The target was a DUF3127 domain-containing protein from Bacteroidales.

Target sequence, possibly one domain of the protein: MEIKGKIIAVLPVRDGIGKTSGNEWKSREFVLETEESRPQSVCLQLMNANIDRYAVETGMTVHVKFDISARQWDNRWFNTLTAWEVTVIKDKEDVQS

Starting antibody Fv, numbered sequentially along each chain: VH: EVKLEESGGGLVQPGGSMKLSCAASGFNFKRSVLDWVRQSPEKGLEWVAEIGSEASGGAIHYAESVKGRFTVSRDDSKSSVYLQMNSLRAEDTGIYYCSGQLFLYWGQGTLVTVSA VL: QVVLTQSPGIMSASPGEKVTITCSASSSLRSLYWFQQKPGTSPKLWIYSTSYLASGVPARFRGSGSGTSYSLTISRMEAEDAATYYCQQQAMGSNTFGGGTKLEIK

Folding the sequences together gives this model.
Amino acid sequence: MEIKGKIIAVLPVRDGIGKTSGNEWKSREFVLETEESRPQSVCLQLMNANIDRYAVETGMTVHVKFDISARQWDNRWFNTLTAWEVTVIKDKEDVQS
Amino acid sequence: EVKLEESGGGLVQPGGSMKLSCAASGFNFKRSVLDWVRQSPEKGLEWVAEIGSEASGGAIHYAESVKGRFTVSRDDSKSSVYLQMNSLRAEDTGIYYCSGQLFLYWGQGTLVTVSA
Amino acid sequence: QVVLTQSPGIMSASPGEKVTITCSASSSLRSLYWFQQKPGTSPKLWIYSTSYLASGVPARFRGSGSGTSYSLTISRMEAEDAATYYCQQQAMGSNTFGGGTKLEIK
């Protein structure tokens, strides 16, 4: 799956330990606004080494390839969009230029 | 305006050493992955080395052809990335490019000639 | 390590001709990149994520493919398209380029 938009928020890194693997993991969420006539906010996450490989910043326009999965918590289902490729199409604007 | 400027190239004998530098500006260097790519008429573009941001622990990877001979490093206070090249061989001859933000930004390159 | 094989190595095309350059991967990829380079200049990102044109790339260019087989197509060759084109696979610690295709204008 893929989506294009402008990054409007970058959240702090979260971490934890995988229940099945016992391995440490890290996640960074970011929110992009779609390029539609009625823009939508979409929250995606970068996992582990991808956090550093894809240095997302507010103001960038990006193309994102991602996978969707869901997990159950307290009898509710929550979607997670995990980015596996982020391409910067337009960097953040430099007001000093 | 993004700028990447390589320096330190020149003529060196086989078995010799050379250190390349790349000074960058106009993008978030500290958070960027930096790459070295070389080019020769025989092989075209060849990826050489990659260094991650300090936030990732500065993860470092090398092409198999240069492992054990080349060392990549970075100095975020100077917005600079370096390539220390040791035990140089004729096949290391080429133009060495510094690239930022996953090959979005490129410098003009510096020529390294390894010749007896 | 993935090996990218480009074909042809060199080709010529007349203005207005359709041009197709191929890139084969030794193992399946999820995405492929293309770079354009003219003599005396640095490579430029041309096509990203298999099929998306980088900023300023003319609409006559197209990227396509999946798995181990990828292509760059020019619907109507123009003189300014004469350049060397490289395909690239990007992965952590393994950013492999193809051997290049030199495209000349007749």
């Amino acid at each position: 799956m893929e989506i294009k938009g402008k990054i409007i928020a970058v959240l702090p890194v979260r971490d934890g330990i995988g229940k099945t693997s016992g391995n440490e993991w890290k996640s960074r969420e970011f929110v992009l606004e779609t390029e539609e006539s009625r823009p939508q906010s979409v929250c995606l996450q970068l996992m582990n080494a991808n956090i550093d490989r894809y240095a997302v910043e507010t103001g960038m326009t990006v193309h994102v390839k991602f996978d969707i999965s869901a997990r159950q918590w307290d009898n509710r289902w929550f979607n997670t969009l995990t980015a596996w490729e982020v391409t910067v199409i337009k960097d953040k604007e430099d007001v000093q230029s | 305006e993004v700028k990447l400027e390589e320096s330190g190239g020149g003529l060196v004998q086989p078995g010799g050493s050379m250190k390349l530098s790349c000074a960058a500006s106009g993008f978030n260097f500290k958070r960027s992955v930096l790459d070295w790519v070389r080019q020769s008429p025989e092989k075209g573009l060849e990826w050489v080395a990659e260094i991650g941001s300090e936030a990732s622990g500065g993860a470092i990877h090398y092409a198999e052809s240069v492992k054990g001979r080349f060392t990549v490093s970075r100095d975020d206070s100077k917005s600079s990335v370096y390539l220390q090249m040791n035990s140089l061989r004729a096949e290391d001859t080429g133009i060495y490019y510094c690239s930022g933000q996953l090959f979005l930004y490129w410098g003009q390159g510096t020529l390294v000639t390894v010749s007896a | 390590q993935v090996v990218l094989t480009q074909s042809p190595g060199i080709m010529s095309a007349s203005p207005g001709e359709k041009v197709t350059i191929t890139c084969s991967a030794s193992s399946s990829l999820r995405s492929l990149y293309w770079f354009q380079q003219k003599p005396g200049t640095s490579p430029k990102l041309w096509i990203y994520s298999t099929s998306y044109l980088a900023s300023g790339v003319p609409a006559r260019f197209r990227g396509s493919g999946s798995g181990t087989s990828y292509s760059l197509t020019i619907s109507r060759m123009e003189a300014e398209d004469a350049a060397t084109y490289y395909c690239q696979q990007q992965a952590m610690g393994s950013n492999t380029f193809g051997g290049g295709t030199k495209l000349e204008i007749k």

All structures and outcomes described here came from computational prediction, and none was confirmed by experiment.

## Variant 1: heavy G52F and Q101R

Heavy Gly52, in CDR-H2, had no consistent contact with the target, while heavy Gln101, in CDR-H3, only grazed target Met60, Val88 and Asp91. With both swaps, predicted binding was stronger, and this variant became the current lead.

Phe52 lay against target Asp52 and Arg53. Arg101 formed salt bridges with target Glu57 and Asp91 and a hydrogen bond to the Ala55 backbone. Heavy Ser56 gained a hydrogen bond to target Asp52, although heavy Arg31 lost its bond to the target Val56 backbone and heavy Glu50 its salt bridge with target Arg53. Added aromatic surface and a positive charge between acidic residues were both plausible gains, but their contributions could not be separated.

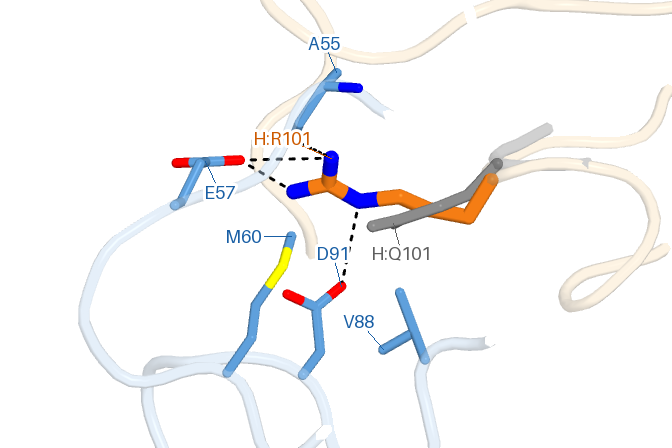
Heavy Q101R with target Ala55, Glu57, Met60, Val88 and Asp91, showing the old side chain in gray, the new one in orange and target residues in blue. In every panel, a dashed line is a polar contact in that particular model; a bond that most other predictions lack is treated as absent in the text.

## Variant 2: heavy F52W and light R30K

Heavy Phe52 rested on target Asp52 and Arg53. Light Arg30, in CDR-L1, paired with target Asp67 and leaned against Trp84. Predicted binding was reduced, so neither swap was kept.

Trp52 retained the phenylalanine's contacts, whereas Lys30 stayed against target Trp84 without the salt bridge. Lysine's shorter reach may have been the cause, though a cost from the larger ring could not be excluded.

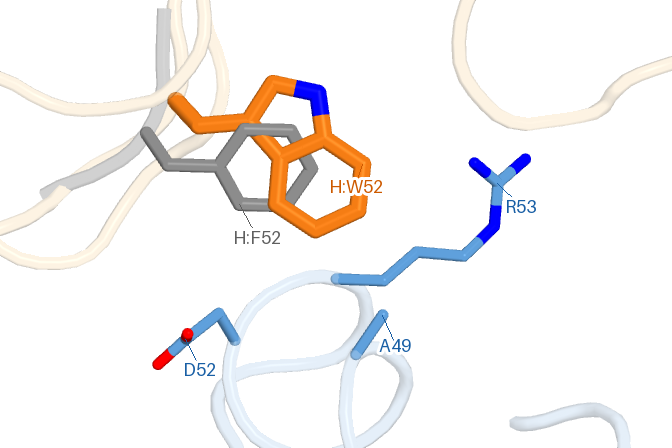
Heavy F52W with target Ala49, Asp52 and Arg53.

## Variant 3: heavy F52A and L102H

Heavy Phe52 covered target Asp52 and Arg53, and heavy Leu102, in CDR-H3, lay against target Arg53 and Tyr54. Replacing both made predicted binding much weaker than in the current lead.

Ala52 reached only target Asp52, and His102 only Arg53. The hydrogen bonds from heavy Ser56 to target Asp52 and from heavy Arg101 to target Ala55 also disappeared. Together, a smaller side chain and a more polar one probably loosened the fit around this part of the target.

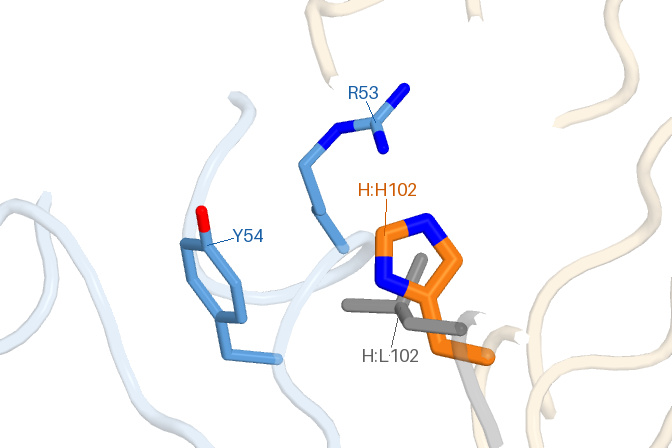
Heavy L102H with target Arg53 and Tyr54.

## Variant 4: heavy R101K and light S31H

Heavy Arg101 linked target Glu57, Asp91 and the Ala55 backbone, while light Ser31, in CDR-L1, hydrogen-bonded to target Glu85. Predicted binding was sharply reduced, and the current lead stood.

The complex could not be modelled reliably, leaving no new contacts to interpret. Lysine preserves the charge but lacks arginine's broad hydrogen-bonding group, and histidine needs more room than serine. Either difference could have been responsible.

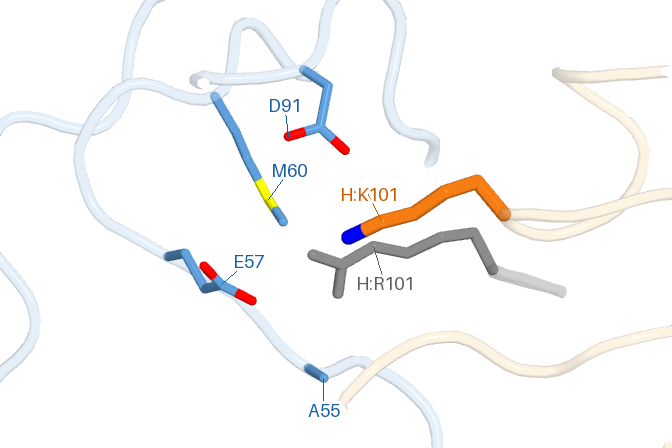
Heavy R101K with target Ala55, Glu57, Met60 and Asp91.

## Variant 5: heavy L102E and light Y48V

Heavy Leu102 contacted target Arg53 and Tyr54, and light Tyr48, a framework residue, spread across target His63, Thr87 and Ile89. This pair of swaps gave far weaker predicted binding and was dropped.

No dependable binding geometry emerged. Glutamate may have been poorly accommodated where leucine had supplied nonpolar surface, despite the nearby arginine, and valine was probably too short to cover the area under the tyrosine ring.

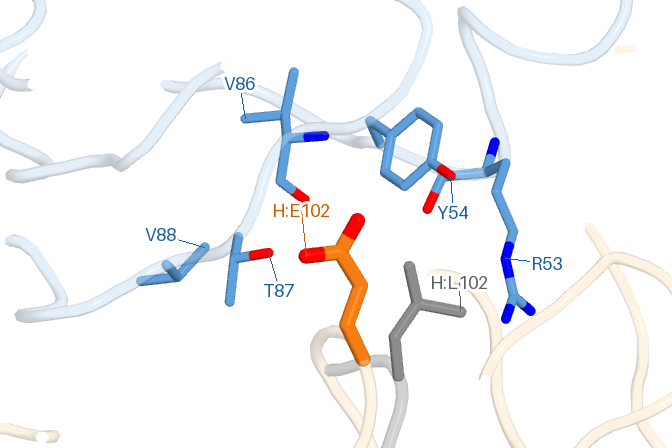
Heavy L102E with target Arg53, Tyr54, Val86, Thr87 and Val88.

## Variant 6: light S49R and Y52R

In CDR-L2, light Ser49 hydrogen-bonded to target Glu85, while light Tyr52 hydrogen-bonded to target Glu2 and lay against Glu2 and His63. With arginine at both positions, predicted binding was greatly reduced, and the current lead was retained.

The antibody's placement became uncertain. Although arginine can pair with glutamate, these long side chains may have crowded the surface or been repelled by nearby target Lys65.

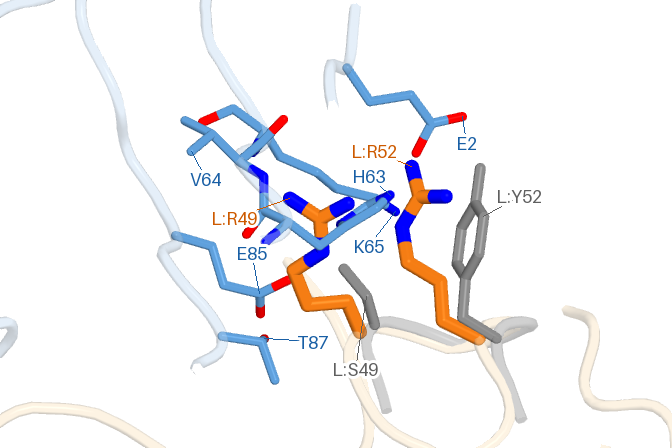
Light S49R and Y52R, superimposed on the earlier design's pose, with target Glu2, His63, Val64, Lys65, Glu85 and Thr87.

## Variant 7: heavy N28K and R101Y

Heavy Asn28, in CDR-H1, sat against target Glu57 and hydrogen-bonded to it. Heavy Arg101 engaged the same glutamate, along with target Asp91 and Ala55. Predicted binding was much weaker, and both swaps were discarded.

The prediction again gave no trustworthy arrangement. Tyrosine could not reproduce the arginine's salt bridges, and a lysine at heavy position 28 apparently did not compensate. As in variant 4, the accompanying swap prevented assigning the loss to position 101 alone.

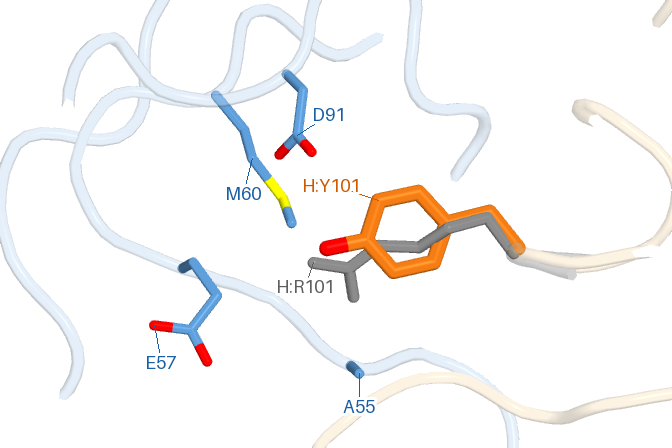
Heavy R101Y with target Ala55, Glu57, Met60 and Asp91.

## Variant 8: heavy F52K and L102V

Heavy Phe52 and Leu102 shared target Arg53, with the former also touching Asp52 and the latter Tyr54. The variant had weaker predicted binding and did not replace the current lead.

Lys52 touched only target Asp52, forming no salt bridge, and Val102 no longer reached Tyr54. Heavy Glu50 regained its salt bridge with target Arg53, but this seemed insufficient to offset the lost packing.

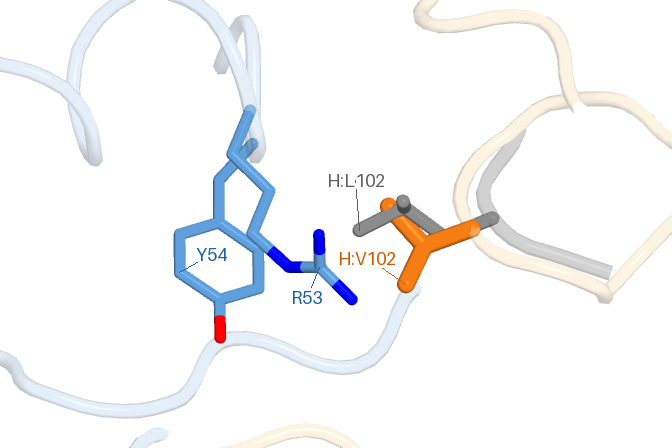
Heavy L102V with target Arg53 and Tyr54.

## Variant 9: heavy V33I and L104R

Heavy Val33, in CDR-H1, made only glancing contact with target Arg53, and heavy Leu104, in CDR-H3, rested on target Val88. Predicted binding was reduced by a wide margin, so the current lead remained.

Ile33 settled against target Arg53, and Arg104 hydrogen-bonded to the backbone of target Val88 and Ile89. However, heavy Asn28 lost its packing against target Glu57, and heavy Arg101 lost its bond to Ala55. The larger side chains may have made their local gains by displacing neighbouring parts of the interface.

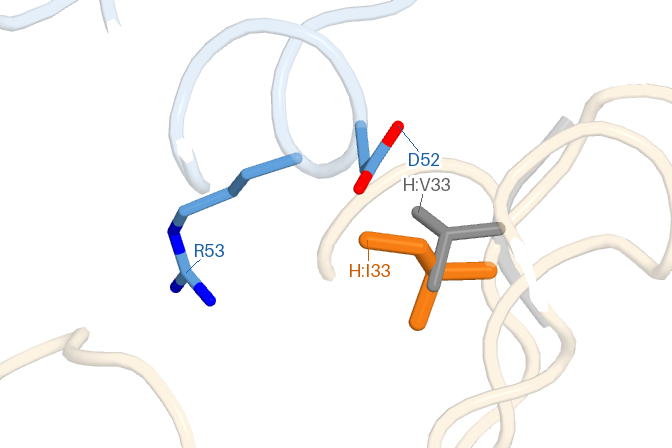
Heavy V33I with target Asp52 and Arg53.

## Variant 10: heavy N28Y and S56H

Heavy Asn28 both packed against and hydrogen-bonded to target Glu57, and heavy Ser56, in CDR-H2, did the same with target Asp52. The swaps left predicted binding weaker and were not carried forward.

His56 preserved the serine's interactions, but Tyr28 touched target Glu57 without a hydrogen bond. Heavy Arg101 also lost its bond to target Ala55, while light Ser49 gained contact with target Lys65. The missing hydrogen bonds offered a likely explanation, although the histidine's bulk may also have mattered.

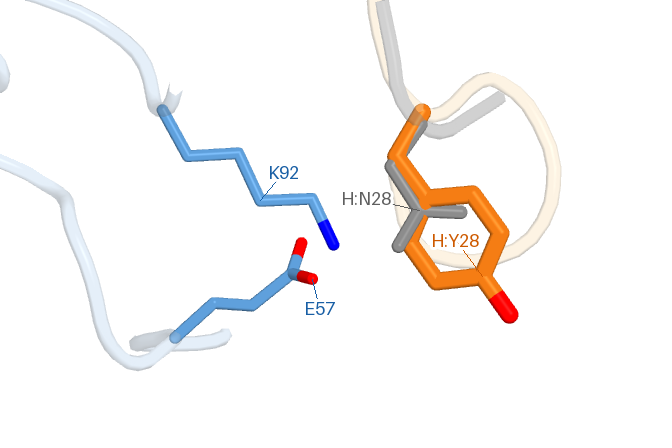
Heavy N28Y with target Glu57 and Lys92.

## Variant 11: heavy L104V and light Y48F

Heavy Leu104 lay against target Val88, and light Tyr48 covered target His63, Thr87 and Ile89. Predicted binding improved, making this variant the current lead.

Phe48 kept the tyrosine's contacts, Val104 only brushed target Val88, and light Met92 lost contact with target Ala49. These changes did not explain the gain. Removing a hydroxyl with no evident partner on the target, or easing crowding in CDR-H3, might have helped.

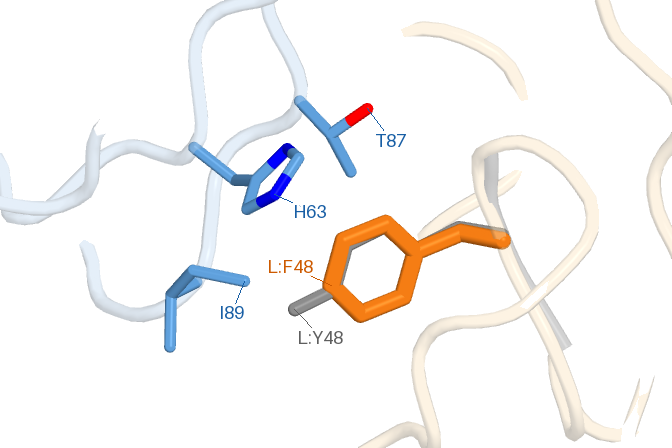
Light Y48F with target His63, Thr87 and Ile89.

## Variant 12: heavy E54K

Heavy Glu54, in CDR-H2, had no persistent contact with the target. Reversing its charge left predicted binding essentially unchanged, and the current lead was kept.

Lys54 likewise found no partner, although heavy Arg101 gained contact with target Met60. The position probably lay too far from the target for its charge to matter.

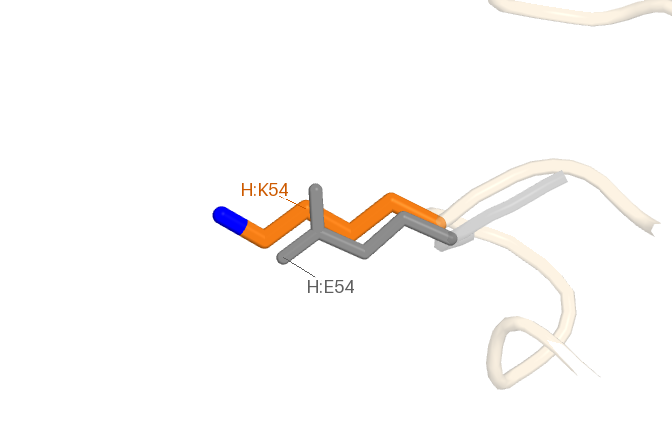
Heavy E54K, with no target residue close enough to be drawn.

## Variant 13: light S31R

Light Ser31 donated a hydrogen bond to target Glu85. With arginine in its place, predicted binding was far weaker, and the swap was rejected.

No reliable complex was obtained. This swap alone was enough to cause the loss, despite offering a complementary charge. Together with the histidine in variant 4, it suggested that the space beside target Trp84 and Glu85 suited a small side chain.

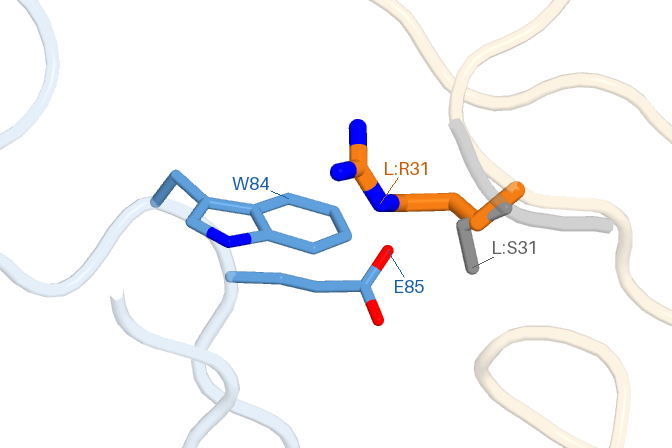
Light S31R, superimposed on the earlier design's pose, with target Trp84 and Glu85.

## Variant 14: heavy S56M

In the current lead, heavy Ser56 touched target Asp52 without a hydrogen bond. Methionine reduced predicted binding, so serine was retained.

Met56 contacted the same aspartate, and the contacts alone did not account for the decline. A longer side chain may have fitted poorly beside the carboxylate, which would also be consistent with the histidine in variant 10.

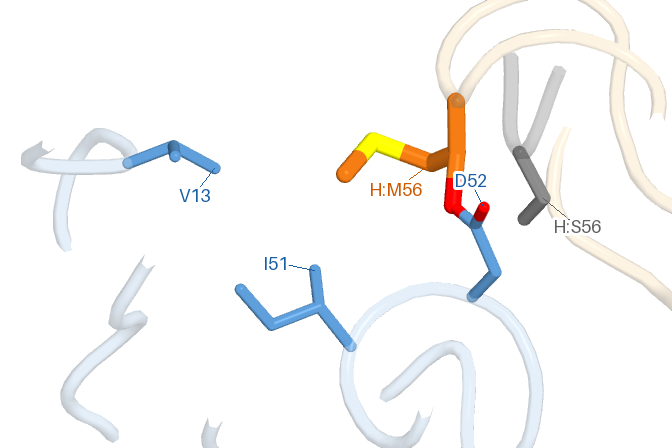
Heavy S56M with target Val13, Ile51 and Asp52.

## Variant 15: light Y33H

Light Tyr33, in CDR-L1, hydrogen-bonded to target Glu85. Predicted binding was stronger with histidine, and this variant became the current lead.

His33 made only marginal contact with target Glu85, while heavy Arg101 gained packing against target Val88. The contacts gave no clear reason for the improvement. Since light Ser31 and Ser49 still bonded to the glutamate, the tyrosine may have been dispensable, and a smaller ring may have let the chains settle more favorably.

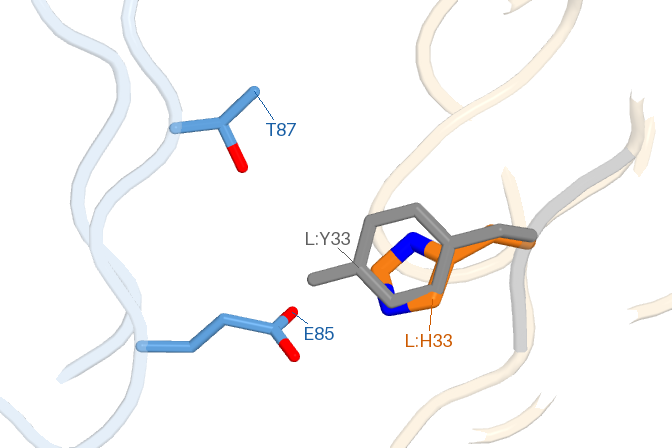
Light Y33H with target Glu85 and Thr87.

## The resulting design and the target's preferences

Variant 15 was the best design overall, carrying heavy G52F, Q101R and L104V and light Y48F and Y33H. Its interface was modelled with confidence, and its predicted binding was far stronger than that of the starting antibody.

Final sequences: VH: EVKLEESGGGLVQPGGSMKLSCAASGFNFKRSVLDWVRQSPEKGLEWVAEIFSEASGGAIHYAESVKGRFTVSRDDSKSSVYLQMNSLRAEDTGIYYCSGRLFVYWGQGTLVTVSA VL: QVVLTQSPGIMSASPGEKVTITCSASSSLRSLHWFQQKPGTSPKLWIFSTSYLASGVPARFRGSGSGTSYSLTISRMEAEDAATYYCQQQAMGSNTFGGGTKLEIK

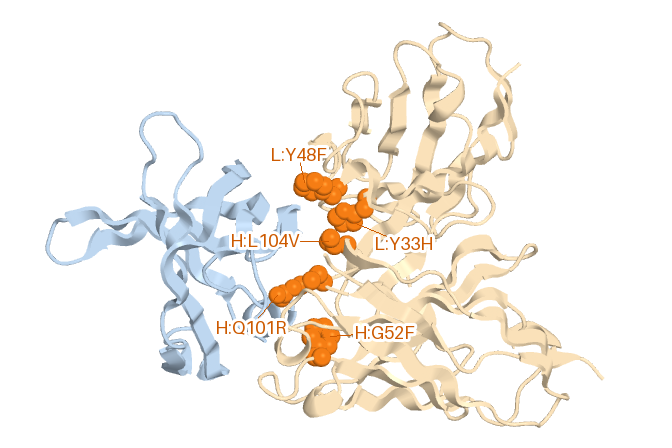
The whole final complex, with the target in pale blue, the antibody in pale orange and side chains that differ from the start as orange spheres.

On the heavy chain, the predictions favored arginine at position 101 between target Glu57 and Asp91, supported by hydrogen bonds from Asn28 and Tyr105, respectively. They also favored nonpolar cover over target Asp52, Arg53 and Tyr54, supplied by Phe52 and Leu102, with a small serine at position 56.

On the light chain, they favored arginine at position 30 against target Asp67 and Trp84, and small hydrogen-bond donors at positions 31 and 49 for target Glu85. Aromatic rings at light positions 48 and 52 covered the target strands around His63, and histidine was preferred to tyrosine at light position 33. Many of these preferences rested on paired swaps and were therefore tentative.

The predictions argued against enlarging light Ser31 or heavy Ser56, giving up the packing around target Arg53 and Tyr54, or treating lysine as equivalent to arginine. Positive charge near an acidic target residue appeared useful only where the side chain also fitted the available space.